Mutating a nanobody against a DinB family protein

The target is a DinB family protein from Actinomycetota.

Target sequence: MDRPRFVPMPLVGYPERIAAALWSLEDTRTRTLEGLDEVDPTWLDVVVPGSTNTIAGLLYHVAAIELDWLYSEILESDDYPSDIVALFPDDVRDDQGQLVRAAGEPVENHLGRLAVVRTHFLSRMREIDAGDFTRERSLESYDVTPEWVIHHLSQHEAEHRGQIGEIATRLGSS

Starting nanobody, numbered sequentially rather than by an antibody scheme: QVQLQESGGGLVQPGGSLRLSCAASGTTFILKRVGWYRQAPGKERELVASIRGRFRIFYAESVEGRFTISRDNVKNTLYLQMNSLKPEDTAMYYCRDVKSDSWGQGTQVTVSS

Computed backbone of the complex, before any changes:
Amino acid sequence: MDRPRFVPMPLVGYPERIAAALWSLEDTRTRTLEGLDEVDPTWLDVVVPGSTNTIAGLLYHVAAIELDWLYSEILESDDYPSDIVALFPDDVRDDQGQLVRAAGEPVENHLGRLAVVRTHFLSRMREIDAGDFTRERSLESYDVTPEWVIHHLSQHEAEHRGQIGEIATRLGSS
Amino acid sequence: QVQLQESGGGLVQPGGSLRLSCAASGTTFILKRVGWYRQAPGKERELVASIRGRFRIFYAESVEGRFTISRDNVKNTLYLQMNSLKPEDTAMYYCRDVKSDSWGQGTQVTVSS
């Protein structure tokens, strides 16, 4: 009888500590994508009463934040690839401070944006050695390590997955 | 060289609104790590709102919900929309480009009856 195994599955081809952190990031993404299997594509742009966010806007935000943390903190670079930046025609927030809704795009565009950013993220992480992974970057108002960034991105996505799930539950039960 | 010029300050009554602008000239992409700071008489300069990278935004707790930072990448202009203004918002407001460590000359905001 096979029992479920709840063990980390570190990614192949990375230093041990990085491989374990990237597993957490990938596991979080797997859960996000599994949750989206239950989302009707017609719900992506729907605004539910009492909320300013949409499922599409939250997915756009997750991808955008991942790209930002990769470049600003991990790579210490402003040289974002133009072909990836082109996937983000809007700023993340509008002139009222709300997350943009990224309305009018099919689900394939949202999933593609997530996938392109993640593929790029994982590729650039192969350039990071174990020492650099734990080296602090000194920014204007804080210090941060790539290790912390990956932990933060896992939490960030899981939080927004929760918001997506709440929207989907409300739309599916009404 | 990055040059920054603020505008849009003035005198306003409590509860009023102002929109500050910061026009940037120089190199491209200077609006990626930019922010608004303020300095009231007798106080230290403090961060009010900033764009931290391409997508992330920070607000000081004292202004969150009332102020909105935004930018227009075509015009190379940073904005600060200030609503529900209070006397404690009275200060000289500066924009800053973090990468070049450039500051504008400032624009005065005065909130008084």

All structures and outcomes here are computed predictions, and none has been tested in an experiment.

What is the expected binding outcome of R to F at position 56, in the binder's CDR2 loop? The parent, meaning the best design so far, is the starting nanobody, which has no reliable placement on the target.

Prediction: Likely impaired relative to the parent. The variant cannot be placed reliably either, so contacts offer no explanation. The arginine stays.

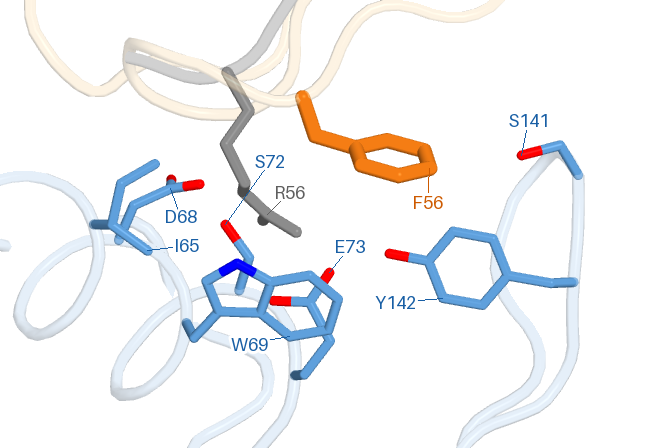
R to F at position 56 near target D68, W69 and E73, with the old side chain gray, the new one orange and target residues blue. These views use one predicted model apiece and draw its polar contacts as dashes; only those that persist from model to model count as bonds in the text.

Would a variant with F to K at position 29, in CDR1, outcompete the parent for the target? The phenylalanine's contacts are unknown.

Prediction: Yes, plausibly by a wide margin. The binder now adopts a defined pose, with K29 forming a salt bridge to target D79. Pairing opposite charges may help settle the loop. This variant becomes the parent.

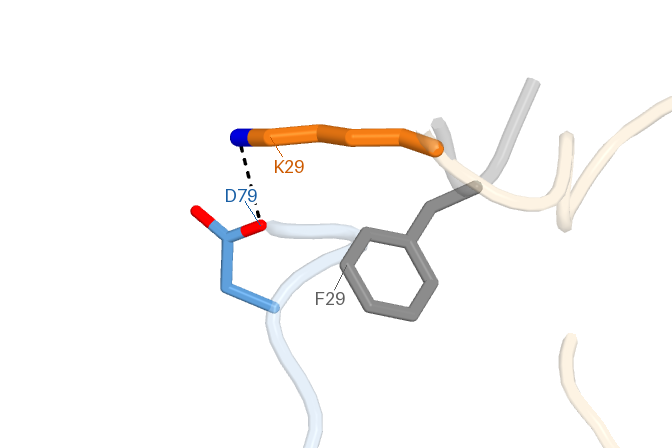
F to K at position 29 beside target D79, with the old binder laid onto the new pose.

If the binder carried R to V at position 33, would its binding get stronger? This CDR1 arginine forms salt bridges with target E73 and E140, hydrogen bonds to S72 and Y142, and rests against L139.

Prediction: No, it is expected to weaken greatly, and the pose becomes uncertain. Short, uncharged valine presumably cannot replace a side chain that ties acidic and hydroxyl groups together.

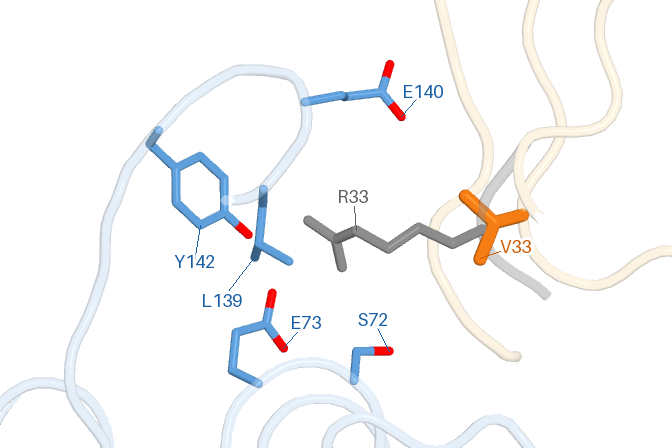
R to V at position 33, with target S72, E73, L139, E140 and Y142.

How is V to I at position 98 expected to compare with the parent? This CDR3 valine only grazes target E140.

Prediction: Binding is likely impaired. Isoleucine sits more fully against E140, but extra hydrocarbon beside a carboxylate may be unwelcome. More contact need not mean a better interface.

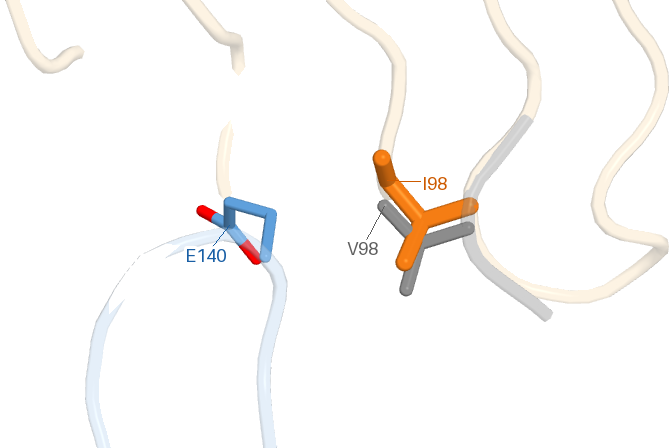
V to I at position 98 beside target E140.

Would a variant combining K to H at position 32, G to L at position 53 and F to Y at position 55 outcompete the parent? Binder K32, in CDR1, lies against target D78 and Y80. In CDR2, G53 brushes target D68, S72 and Y80, while F55 nestles among target A64, D68, F88 and V92, its backbone hydrogen bonding to D68.

Prediction: No, plausibly it would lose heavily. No dependable pose remains. Crowding at position 53 is one possibility, but the mutations cannot be judged separately.

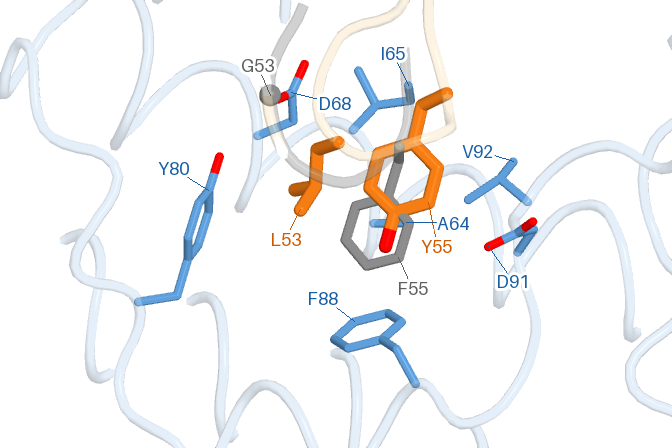
F to Y at position 55 and G to L at position 53, with target A64, D68, Y80, F88 and V92.

Would binding strengthen with G to W at position 53 alone, where the glycine lightly contacts target D68, S72 and Y80?

Prediction: No, modelled binding weakens sharply, and the binder has no clear placement. Glycine's faint contacts may mark a spot with no room for a side chain, or the loop may need its backbone flexibility.

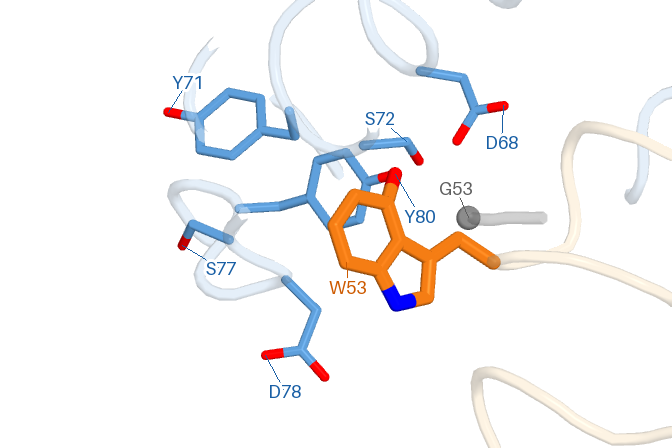
G to W at position 53, with target D68, Y71, S72 and Y80.

What is the expected effect of R to Q at position 52? This CDR2 arginine lies along target E140 and Y142, with a salt bridge to E140 and a hydrogen bond to S141.

Prediction: Binding is likely much impaired, with no trustworthy pose. Glutamine can still hydrogen bond, which suggests that arginine's charge or reach matters here.

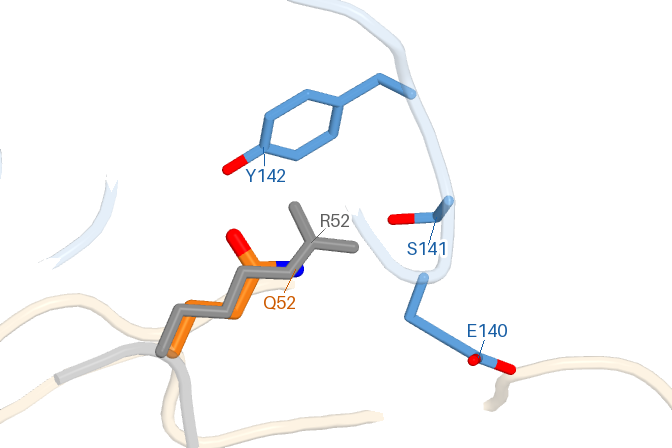
R to Q at position 52, with target E140, S141 and Y142.

Would S to V at position 50, G to S at position 53 and R to Y at position 96 together beat the parent? Binder S50 in CDR2 and R96 in CDR3 both skim target E140, while G53 sits close to target D68, S72 and Y80.

Prediction: No, the variant would plausibly fall far behind, and its placement is unresolved. Even serine may be too much at position 53, though the mutations near E140 could equally be responsible.

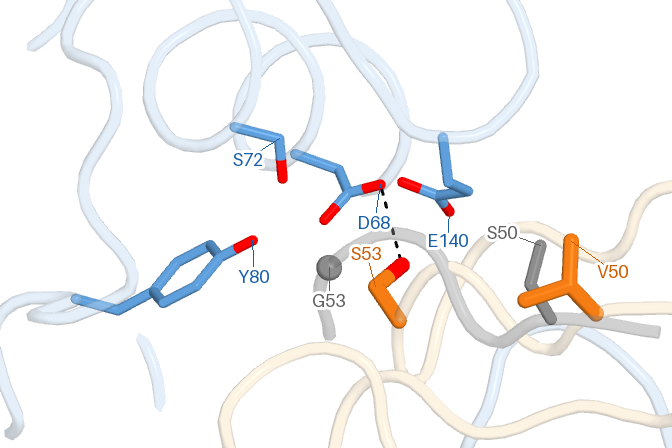
G to S at position 53 and S to V at position 50, with target D68, S72, Y80 and E140.

If the binder carried K to N at position 32, G to N at position 53 and F to Y at position 55, would it bind more strongly? The lysine meets target D78 and Y80, the glycine grazes D68, S72 and Y80, and the phenylalanine contacts A64, D68, F88 and V92.

Prediction: No, it is predicted to bind far more weakly, without a settled pose. This again fits a need for glycine at position 53, but does not isolate it.

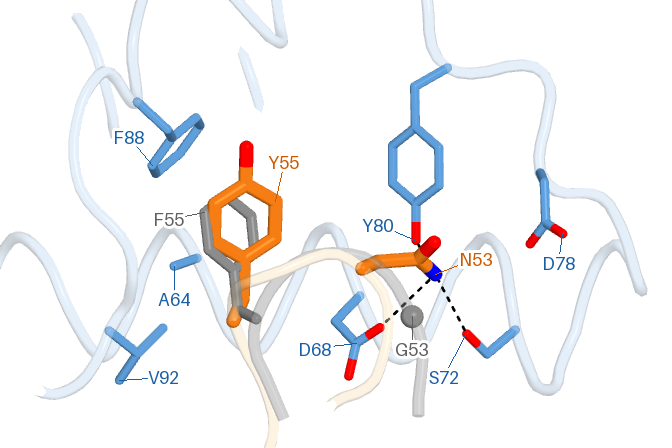
F to Y at position 55 and G to N at position 53, with target D68, S72, Y80 and F88.

What binding outcome is expected from R to L at position 54, in CDR2? The arginine leans on target Y80, forms a salt bridge with D91 and hydrogen bonds to the backbone of F88. Its own backbone bonds to target D68 and Y80.

Prediction: Likely improved relative to the parent. Leucine keeps only the backbone bond to D68 among those polar links, but fits against target Y80 and V85, a patch that appears to suit a sizeable hydrophobic side chain. Among other adjustments, binder R56 gains a hydrogen bond to the backbone of target D68. This variant becomes the parent.

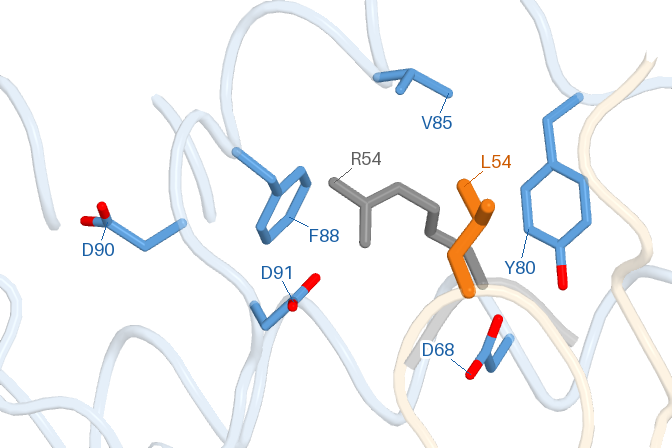
R to L at position 54, with target D68, Y80, V85, F88 and D91.

Would a variant with K to F at position 32, R to N at position 33 and R to M at position 56 outcompete this parent? Binder K32 touches target D78 and Y80 and bonds to the D78 backbone, and binder R33 bridges target E73 and E140. Binder R56 forms salt bridges with target D68 and E73 and lies against W69.

Prediction: No, plausibly it would lose by a long way. The phenylalanine and methionine preserve the packing, but the asparagine finds no lasting partner. The salt bridges at positions 33 and 56 vanish, as does the one from binder R52 to target E140. Binder Y37 and R96 engage E140 instead, apparently without making up for the lost positive charge.

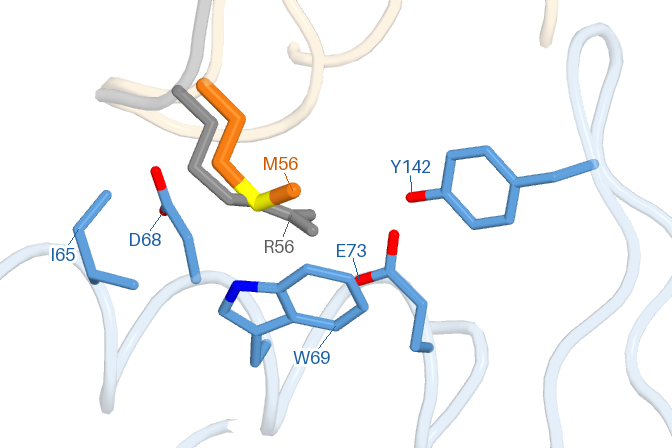
R to M at position 56, with target I65, D68, W69 and E73.

Would binding get stronger with K to N at position 32, G to K at position 53 and R to H at position 96? In the parent, the lysine contacts target D78 and Y80, the glycine brushes D68 and Y80, and the arginine just reaches E140.

Prediction: No, computed binding is much weaker, and no reliable pose emerges. A new positive charge near acidic residues evidently guarantees nothing. Lysine may not fit at position 53, although the other mutations may contribute.

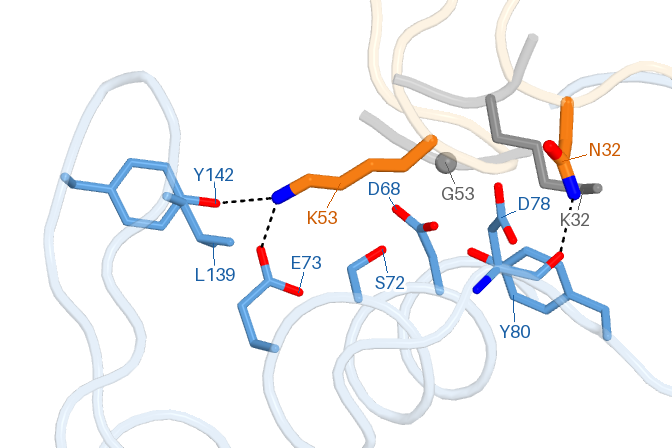
K to N at position 32 and G to K at position 53, with target D68, E73, D78 and Y80.

What should we expect from R to N at position 33, F to T at position 55 and K to S at position 99? Binder R33 pairs with target E73 and E140, binder F55 sits among target A64, D68, F88 and V92, and K99 in CDR3 forms a salt bridge with target D78.

Prediction: Binding is likely severely impaired. The pose shifts, with the asparagine only grazing target D78 and the serine making no stable contact. Threonine touches target A64, I65 and V92 and adds a hydrogen bond to D68, but loses F88. Lost charge pairs and lost aromatic packing may both matter.

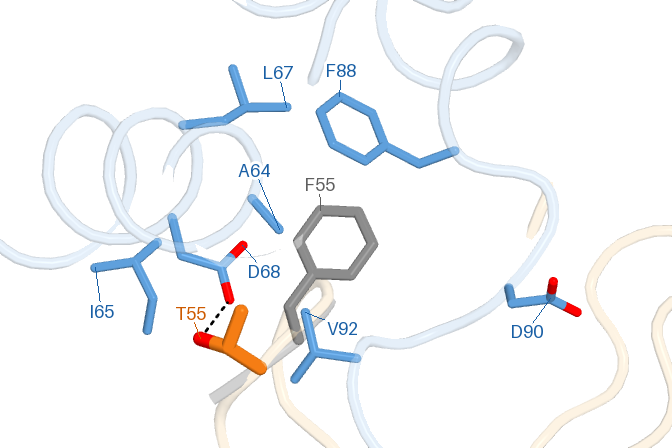
F to T at position 55, with target A64, I65, D68, F88 and V92.

Would a variant with L to S at position 54 outcompete the parent, whose leucine rests on target Y80 and V85?

Prediction: No, plausibly it would lose badly. Serine retains the backbone hydrogen bond to target D68 but not the packing, and binder K32 and R56 lose their bonds to the target backbone. It is probably too small and polar for this patch.

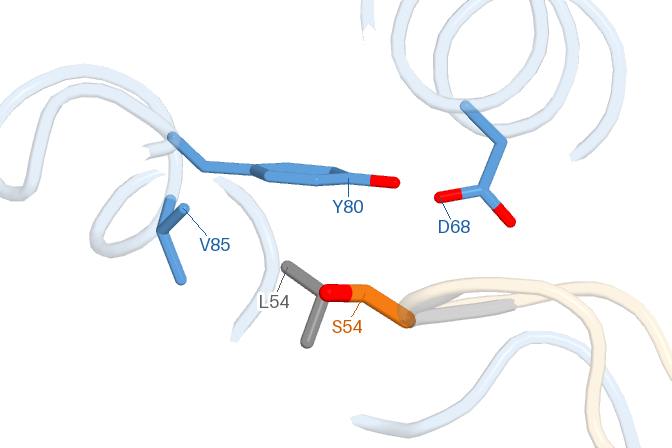
L to S at position 54, with target D68, Y80 and V85.

If the binder carried V to T at position 34, would it bind more tightly? This CDR1 valine has no persistent contact with the target.

Prediction: No, binding is expected to stay about the same. Threonine has a similar shape and also stays off the interface, which probably explains the indifference. The parent is kept.

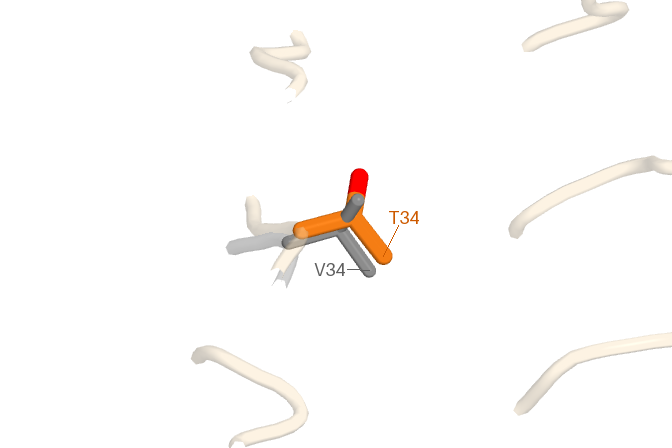
V to T at position 34, with no target residue near enough to draw.

What is the expected outcome of R to N at position 33 on its own? The arginine pairs with target E73 and E140, hydrogen bonds to Y142, and touches S72 and L139.

Prediction: Binding is likely far poorer. Asparagine merely brushes target S72, and binder R52 also loses its salt bridge to target E140, although binder Y37 and R96 pick up that glutamate. Together with the valine result, this points to a need for a long, positive side chain.

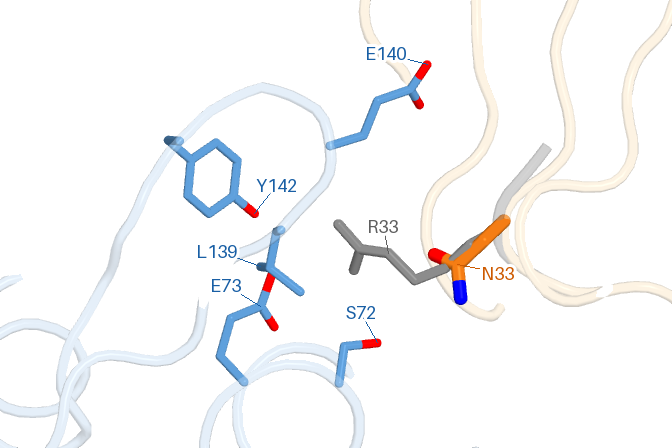
R to N at position 33, with target S72, E73, L139, E140 and Y142.

Would L to T at position 54 give a variant that beats the parent? The leucine covers target Y80 and V85, with its backbone bonded to D68.

Prediction: No, it would plausibly trail far behind, and its pose is uncertain. Threonine's extra methyl group does not seem to make it any more of a substitute for leucine than serine is.

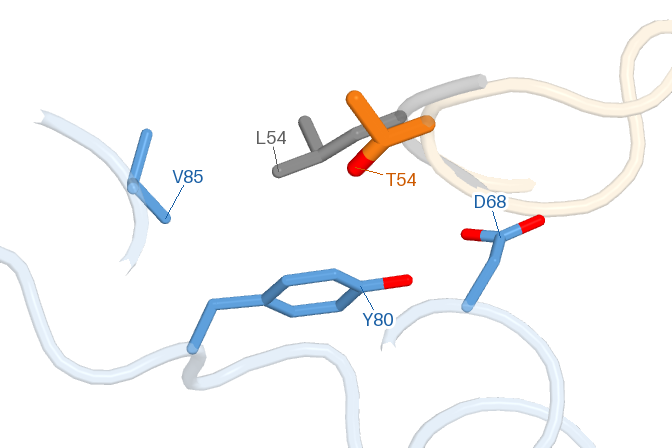
L to T at position 54, with target D68, Y80 and V85.

If CDR1 carried L to P at position 31, K to S at position 32 and V to T at position 34, would binding get stronger? Neither the leucine nor the valine contacts the target consistently, while the lysine lies against target D78 and Y80 and bonds to the D78 backbone.

Prediction: Yes, it is expected to strengthen. Serine hydrogen bonds to target D78 through both its backbone and side chain, proline lightly touches D78, and threonine stays off the interface. Binder K29 gains packing and a hydrogen bond at D78, and binder R33 regains a hydrogen bond to target S72, while binder K99 loses its salt bridge to D78. Proline may stiffen the loop in a shape that suits these bonds, but no single mutation can be credited. All three are carried forward.

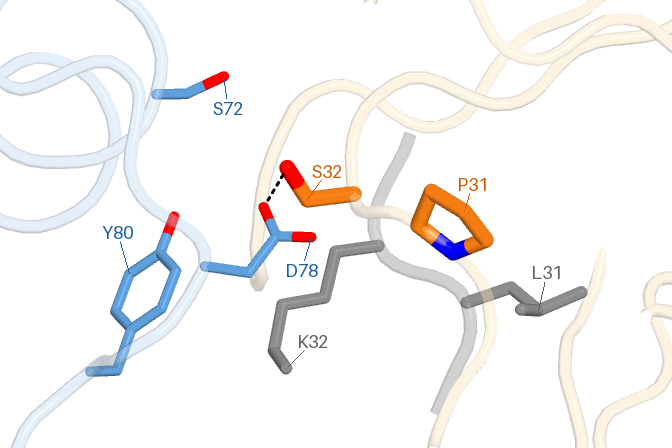
K to S at position 32 and L to P at position 31, with target S72, D78 and Y80.

This variant is the best overall, with a confidently modelled interface and far better predicted binding than the start. It carries F to K at position 29, L to P at position 31, K to S at position 32, V to T at position 34 and R to L at position 54.

Final sequence: QVQLQESGGGLVQPGGSLRLSCAASGTTKIPSRTGWYRQAPGKERELVASIRGLFRIFYAESVEGRFTISRDNVKNTLYLQMNSLKPEDTAMYYCRDVKSDSWGQGTQVTVSS

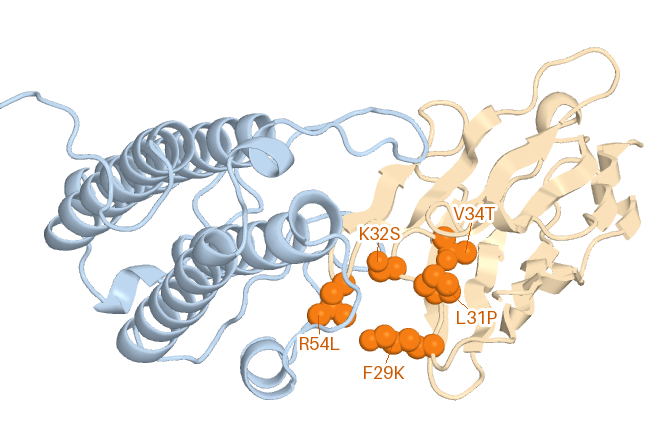
The whole final complex, with the target pale blue, the binder pale orange and side chains that differ from the start as orange spheres.

Against this target, the predictions favor positive side chains placed to reach its acidic residues. Binder R33 spans target E73 and E140, binder R52 pairs with target E140, and binder R56 with target D68 and E73. Around target D78, they favor lysine at binder position 29 and, as a set, P31, the small hydrogen bonding S32, and T34.

They also favor a hydrophobic pair in CDR2: L54 against target Y80 and V85, and F55 against target A64, F88 and V92, though F55 is never mutated alone. Binder V98 and framework L47 add packing at target E140, and binder K99 bonds to the backbone of target E76.

The predictions argue against neutral replacements for the arginines at positions 33, 52 and 56, small polar residues at position 54, and isoleucine at position 98. They also favor leaving position 53 as glycine: it makes little contact, yet every variant that replaces it, alone or in combination, is predicted to bind far worse.